Minibinder design against mosGCTL-7

The target was mosGCTL-7, a C-type lectin from the mosquito Culex quinquefasciatus. The sequence used may represent a single domain.

Target sequence: IVTVDKEALTRECDPDTPMVVPNFKANWFKATEYCHYLDRNLVIVTSAEKQEVITKVLEGTDKFGDNSFWVGGSDLAELGNFHWHSTGTRIVWHNWSELVPMPTADDPTRKDDRCVLLSNNTEMGGFKWIVVNCWDEYYFVCEKGVFAK

The binder began as a 67-residue, three-helix design: GPGASDEEIAAVMTRVIREHPGDPEKIQAAYLALTGEEKSANSAIARHADRRARLRRRAREREREQQ

This is the structural model for those sequences.
Amino acid sequence: IVTVDKEALTRECDPDTPMVVPNFKANWFKATEYCHYLDRNLVIVTSAEKQEVITKVLEGTDKFGDNSFWVGGSDLAELGNFHWHSTGTRIVWHNWSELVPMPTADDPTRKDDRCVLLSNNTEMGGFKWIVVNCWDEYYFVCEKGVFAK
Amino acid sequence: GPGASDEEIAAVMTRVIREHPGDPEKIQAAYLALTGEEKSANSAIARHADRRARLRRRAREREREQQ
């Protein structure tokens, strides 16, 4: 064996594709499905360090014109108890916005407010988490499973 | 109300959120009055962030066209 195709190895080992922000909006369910189609998952935000990585990726997307992105958290499986979808683990570290309270399981005006959105505006002081209607459409972030830990 | 511009909606919502932090009833009521849409305070805040981003994009596009 004299040589190996360097271009193929470079593409397969490219460290710059761990996260993808597709250029269209979807509800939380379609976003979850589309990330799976890409052999990825909706991103999970398990630490302050990981949120900083995600924030830097999102800062590169200001050309989309929006500052709100789906992440892979919800309480759909067990109302009132938020879990990360890709790992099935309970959300422990969090960065909830202080602007509004969390929706309760039994509030009829917020029955579909079950999905976690990473949203940025001046009033929140940067990217914070809010729980919104899962059927509304936003951009979203997909990650390879290596970040699931 | 109906027919309010993105600029007007964004300005009023910015003020309401700043002056009434942690008051979902006031945030929700302002959003409904401005847009006619019945959304939770959480959803109204997300829509506000989207509207602000849209306006910033328009401003950047105008600046680029003037160069």

The site combined hydrophobic target residues, including Leu99, Val100 and Tyr138, with charged ones, including Arg110, Asp113, Glu123 and Asp136. The starting binder met it mainly through helix 3 and the preceding loop.

Nothing was measured in the lab: all structures were computed, and each effect was called from a computed assessment of the interface. In each round, a script made substitutions in the binder, and the variant was compared with the working design, meaning the best one so far.

Round 1. For p.Ile45Leu, p.Arg47His and p.Asp50Met, all in helix 3, predicted binding went down. Leu45 added packing on target Val100, Met124 and Ile130, and Met50 lay against target Tyr138 as aspartate had. However, the shorter, mostly neutral His47 lost the salt bridge to target Asp136, which may have outweighed the extra packing. The starting design was retained.

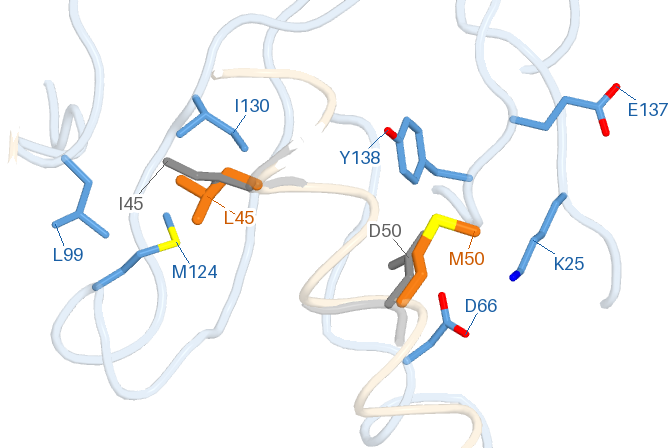
p.Ile45Leu and p.Asp50Met with target Leu99, Ile130 and Tyr138; old side chains are gray, new ones orange and target residues blue. These views use one predicted model apiece and draw its polar contacts as dashes; the discussion ignores those that don't recur across predictions.

Round 2. The variant with p.Pro21Arg and p.Gln28Arg was predicted to bind better and became the working design. Loop residue Pro21 had only grazed target Leu99, whereas arginine packed against it and formed a salt bridge with target Glu98. In helix 2, Arg28 reached target Thr109, where glutamine had made no lasting contact. Longer reach probably helped, though neither substitution was tested alone.

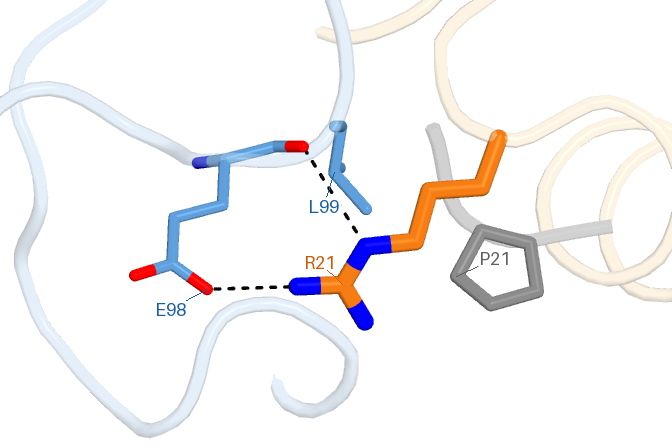
p.Pro21Arg with target Glu98 and Leu99.

Round 3. With p.Pro24Glu and p.Ala46Leu, predicted engagement faded sharply, and the pair was dropped. Pro24, in helix 2, had rested on target Arg110, and Ala46, in helix 3, on target Tyr138. Leucine may have been too bulky for alanine's place, but the variant could not be placed reliably, so the cause remained open.

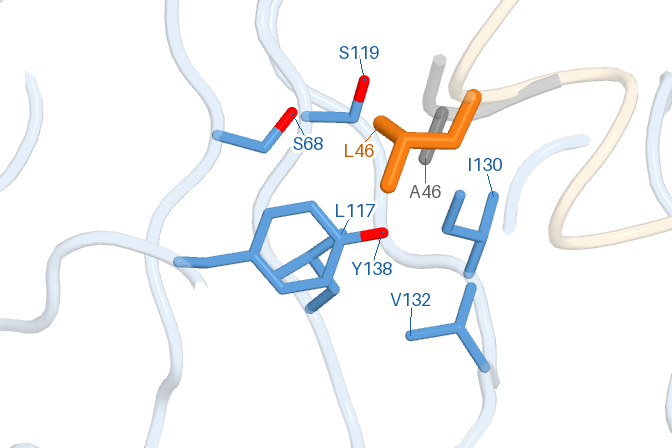
p.Ala46Leu with target Leu117, Val132 and Tyr138.

Round 4. A binder carrying p.Arg21Lys, p.Ser43Lys and p.Ile45Met was predicted to bind far more loosely and was discarded. No dependable complex emerged. Previously, Arg21 had paired with target Glu98, Ser43 had hydrogen-bonded to target Asp136, and Ile45 had packed on target Leu99, Val100 and Ile130. Lysine could in principle pair with Asp136, but may not have fitted serine's space.

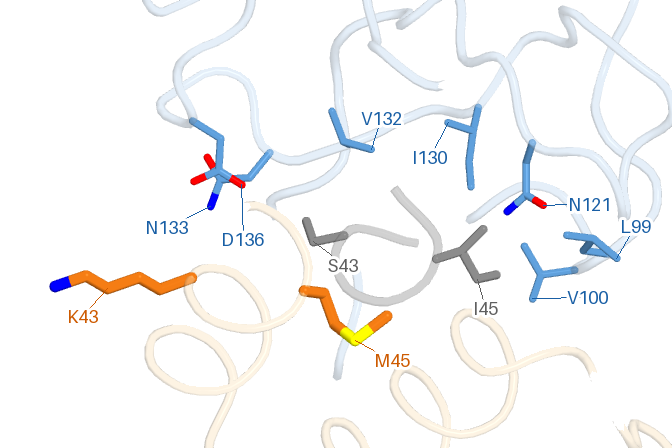
p.Ile45Met and p.Ser43Lys, overlaid on the earlier design's pose, with target Val100, Ile130 and Asp136.

Round 5. Taken together, p.Gly22Asn, p.Pro24Gly and p.Asp50Glu appeared to favor predicted binding, and all were carried forward. Asp50 had only skirted the target. Glutamate, one carbon longer, packed on target Asn67, Ser68 and Tyr138 and hydrogen-bonded to Ser68's side chain and backbone. Asn22 and Gly24 made little contact, giving up a backbone bond to target Leu99 and packing on target Arg110, respectively. Meanwhile, binder Arg21 and Ala41 gained backbone hydrogen bonds to target Arg110 and Thr109, so the benefit may partly have come from the binder settling differently.

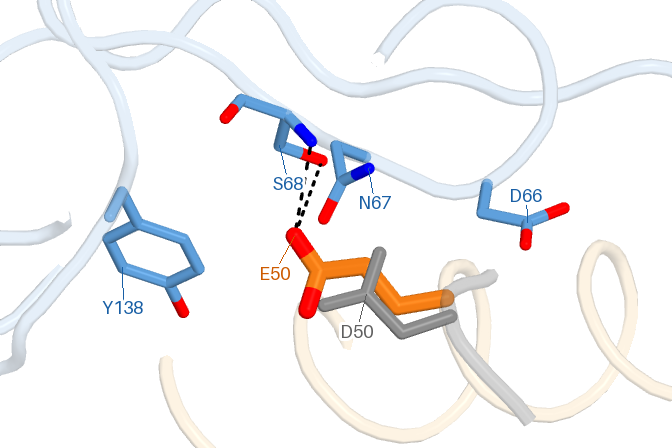
p.Asp50Glu with target Asn67, Ser68 and Tyr138.

Round 6. For p.Ala41Ser and p.Glu50Tyr, predicted binding fell steeply, and neither was kept. Ala41, at the start of helix 3, had packed on target Arg110 and bonded backbone to backbone with target Thr109. A rigid tyrosine ring probably could not reproduce Glu50's bonds to target Ser68, although the new arrangement was too uncertain to tell.

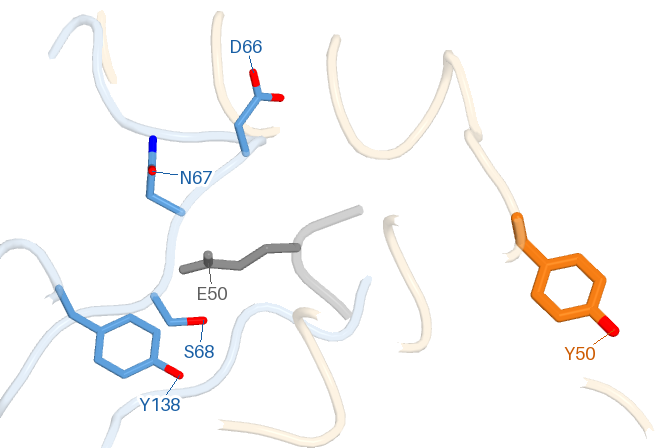
p.Glu50Tyr, overlaid on the earlier design's pose, with target Asn67, Ser68 and Tyr138.

Round 7. The variant with the loop substitutions p.Arg21Asp and p.Ser40Met was judged a much worse binder in the prediction and was set aside. It had no trustworthy placement. Arg21 had packed on target Leu99, and Ser40 had hydrogen-bonded to target Asp113. Aspartate may have been repelled by nearby target Glu98, while methionine had no hydroxyl to offer Asp113.

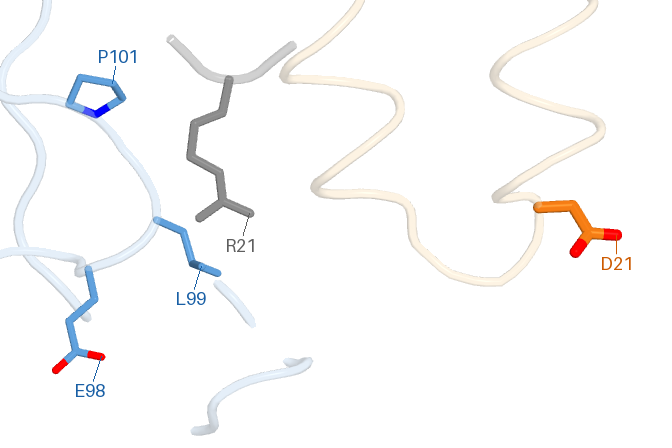
p.Arg21Asp, overlaid on the earlier design's pose, with target Glu98, Leu99 and Pro101.

Round 8. With p.Asn42Gln and p.Ala53Leu in helix 3, modelled engagement weakened greatly, and the working design stood. Asn42 had hydrogen-bonded to target Arg110 and to the backbone of target Pro101 and Val131. Gln42 kept Val131 and gained a backbone partner in target Val100, but lost the other bonds. Leu53 moved from target Asp66 to Asn67. The binder shifted, and its Arg21 and Ala41 lost their backbone bonds, suggesting that one or both replacements were too large.

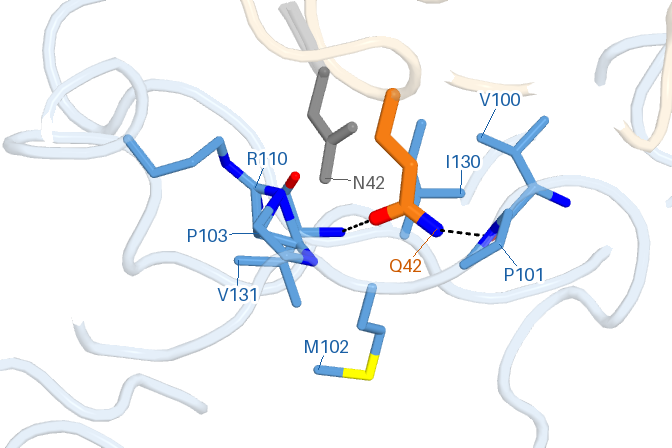
p.Asn42Gln with target Val100, Pro101, Arg110 and Val131.

Round 9. A binder with p.Arg52Tyr, p.Ala53Leu and p.Arg56Gln was expected to hold the target far more loosely and was not kept. Its position could not be resolved. Further along helix 3, Arg52 had formed a salt bridge with target Glu123, Ala53 had touched target Asp66, and Arg56 had hydrogen-bonded to target Thr122. Removing positive charge beside this acidic patch was one plausible cause.

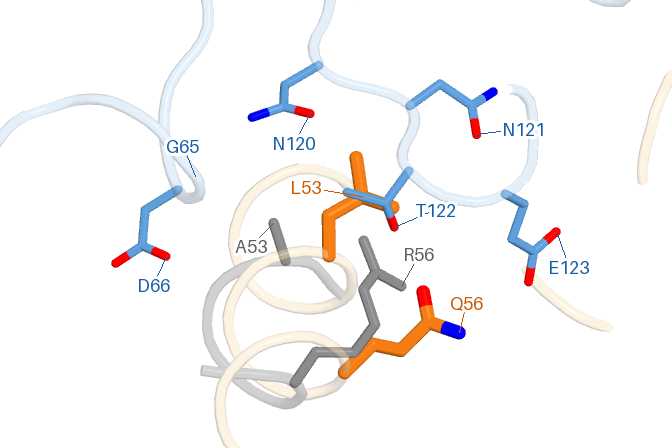
p.Ala53Leu and p.Arg56Gln, overlaid on the earlier design's pose, with target Asp66, Thr122 and Glu123.

Round 10. As a pair, p.Ala49Phe and p.Arg54Gln appeared roughly neutral for predicted binding and were not adopted. Both helix 3 positions had been marginal contacts. Phe49 reached the hydrophobic target residues Leu99 and Val100, and Gln54 packed on target Asp66. The contacts did not explain why this brought no gain.

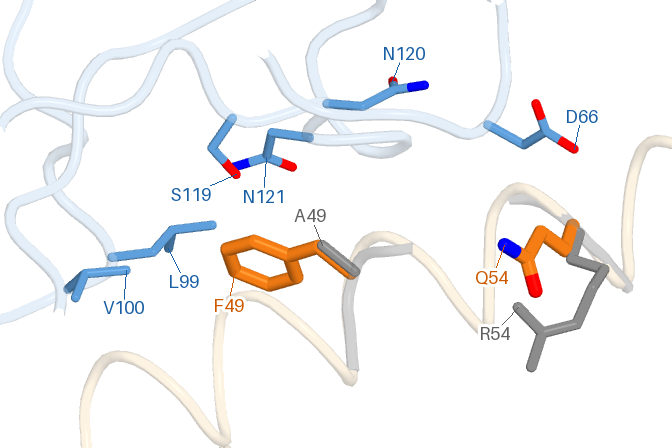
p.Ala49Phe and p.Arg54Gln with target Asp66, Leu99 and Val100.

Round 11. For p.Gly24Pro and p.Glu50Gln, predicted binding dropped a long way, and both were discarded. Gln50 still packed on target Ser68 and Tyr138, but traded the Ser68 hydrogen bonds for one to target Asp66. The restored Pro24 packed on target Pro101, while binder Arg21 and Ala41 lost the backbone bonds gained in round 5. Either the carboxylate or glycine's small size may have supported that arrangement.

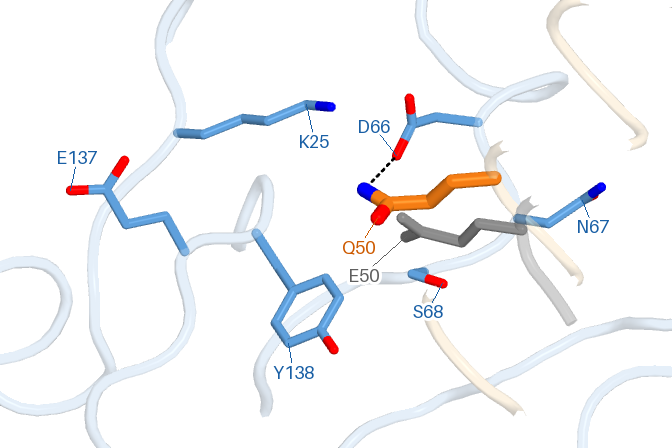
p.Glu50Gln with target Asp66, Ser68 and Tyr138.

Round 12. The variant with p.Ser40Met, p.Ile45Tyr and p.Glu50Leu was predicted to bind far worse and was dropped. No credible complex was obtained. Methionine and leucine lacked the polar groups that had bonded to target Asp113 and Ser68, and tyrosine may have crowded target Val100, on which Ile45 had rested.

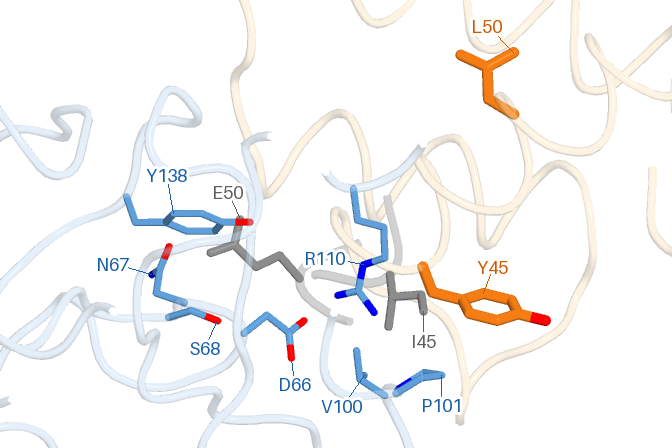
p.Ile45Tyr and p.Glu50Leu with target Ser68, Val100 and Tyr138.

Round 13. With p.Ala53Arg and p.Arg54His, predicted engagement declined, and neither went forward. Ala53 had simply packed on target Asp66; arginine hydrogen-bonded to target Ser68 and to the backbone of target Asp66 and Asn120. His54 turned a glancing contact with Asp66 into a hydrogen bond. However, binder Glu50 lost its bond to the Ser68 backbone, and binder Arg47 its bond to target Glu137's backbone. The new contacts may have displaced more useful ones.

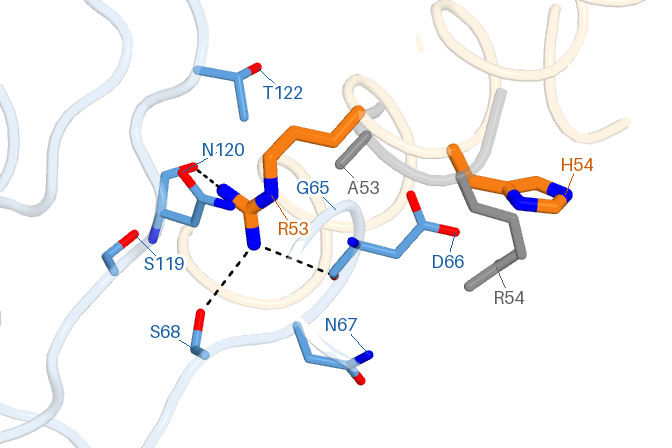
p.Ala53Arg and p.Arg54His with target Asp66, Ser68 and Asn120.

Round 14. A binder carrying p.Ile17Val and p.Ala49Leu was predicted to bind more tightly and became the working design. Ile17, in helix 1, had no stable contact by then, and Ala49 had only brushed target Ser119 and Asn120. Both replacements packed on target Leu99, and binder Arg56 gained a salt bridge with target Glu123. Covering Leu99 may have helped, though Phe49 had also reached it in round 10 without a net gain.

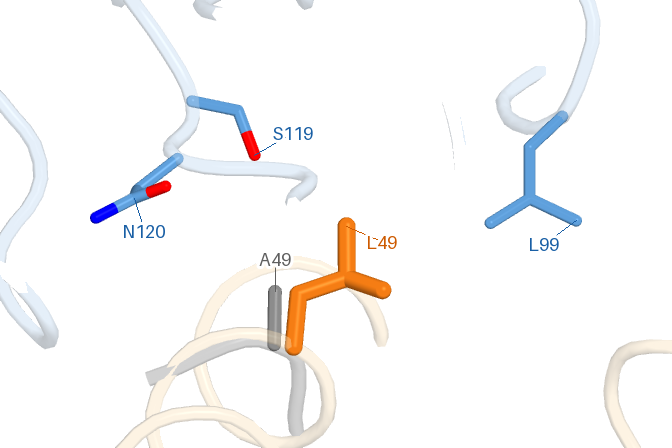
p.Ala49Leu with target Leu99, Ser119 and Asn120.

Round 15. In combination, p.Ala41Val, p.Ser43Asn and p.Glu50Ala appeared to strongly disfavor predicted binding and were discarded. The binding mode became uncertain. Ala41 had sat against target Thr109 and Arg110, and Ser43 had hydrogen-bonded to target Asp136 and the backbone of target Asn133. Larger residues may not have fitted there, and Ala50 could not replace glutamate's bonds to target Ser68.

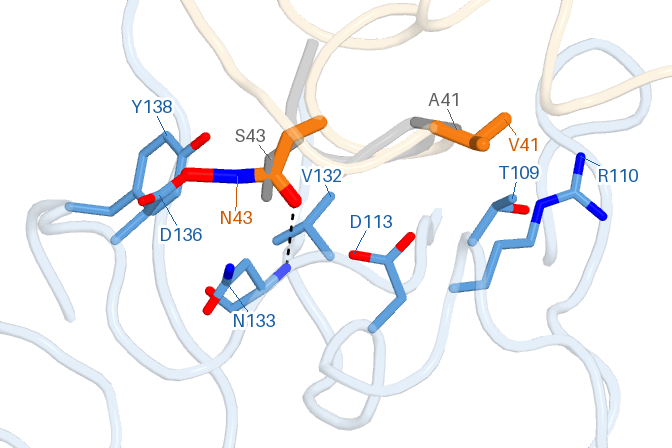
p.Ser43Asn and p.Ala41Val with target Thr109, Arg110, Asn133 and Asp136.

Round 16. For p.Arg52Lys and p.Ala53Gly, predicted binding stayed about level, and the working design was unchanged. Lys52 preserved the salt bridge with target Glu123, suggesting that either positive side chain could serve. Gly53 gave up most of alanine's contact with target Asp66, and binder Arg56 lost its salt bridge, at no evident net cost.

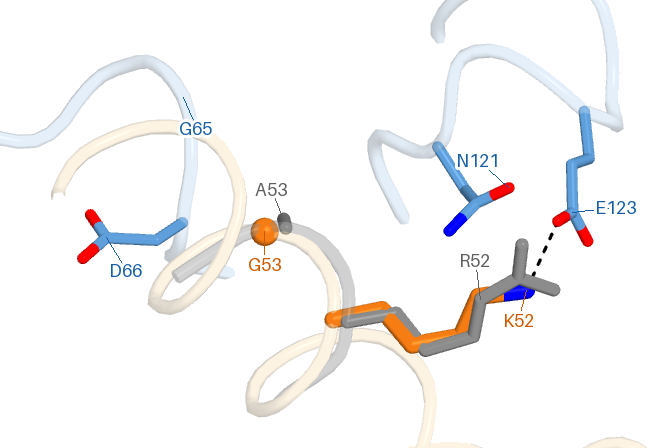
p.Ala53Gly and p.Arg52Lys with target Asp66 and Glu123.

Round 17. The variant with p.Ser43Tyr, p.Ala53Asn and p.Arg57His was judged far worse for predicted binding and was not kept. It could not be positioned with confidence. Tyrosine may have been too large for Ser43's place beside target Asn133 and Asp136. Ala53 and Arg57 had both touched target Asp66, and histidine was unlikely to sustain arginine's salt bridge there.

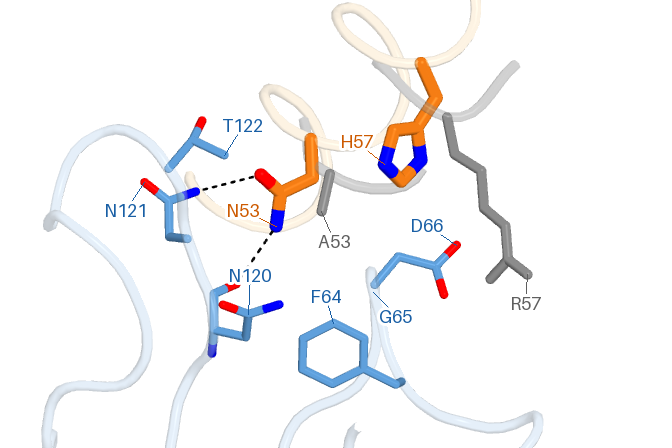
p.Ala53Asn and p.Arg57His with target Gly65, Asp66 and Thr122.

The best design overall came from round 14 and carried p.Ile17Val, p.Pro21Arg, p.Gly22Asn, p.Pro24Gly, p.Gln28Arg, p.Ala49Leu and p.Asp50Glu. Its interface was modelled confidently, and its predicted binding was far better than the starting design's.

Final sequence: GPGASDEEIAAVMTRVVREHRNDGEKIRAAYLALTGEEKSANSAIARHLERRARLRRRAREREREQQ

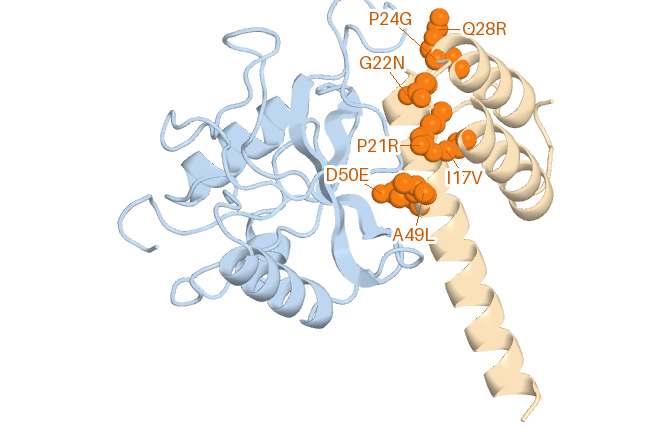
The final complex, with the target pale blue, the binder pale orange and side chains that differ from the start as orange spheres.

Because substitutions always came in groups, preferences at single positions remained inferences. The predictions favored a compact, largely polar core at binder positions 40 to 43: Ser40 for target Asp113, Ala41 against target Thr109 and Arg110, Asn42 for target Arg110 and the nearby backbone, and Ser43 for target Asn133 and Asp136. Every variant that enlarged one of these fared far worse.

Around that core, the predictions favored aliphatic Val17, Ile45 and Leu49 over target Leu99 and Val100, long arginines at binder positions 21 and 28, and Glu50 reaching target Ser68. They also favored keeping positive charge toward the target's acidic residues, with binder Lys39 facing Asp136, arginine or lysine at 52 and Arg56 facing Glu123, and Arg57 facing Asp66. The changes to avoid, on these predictions, were replacing Glu50, restoring proline at binder position 24, placing an acid at 21, and putting anything larger than alanine at 46 or 53.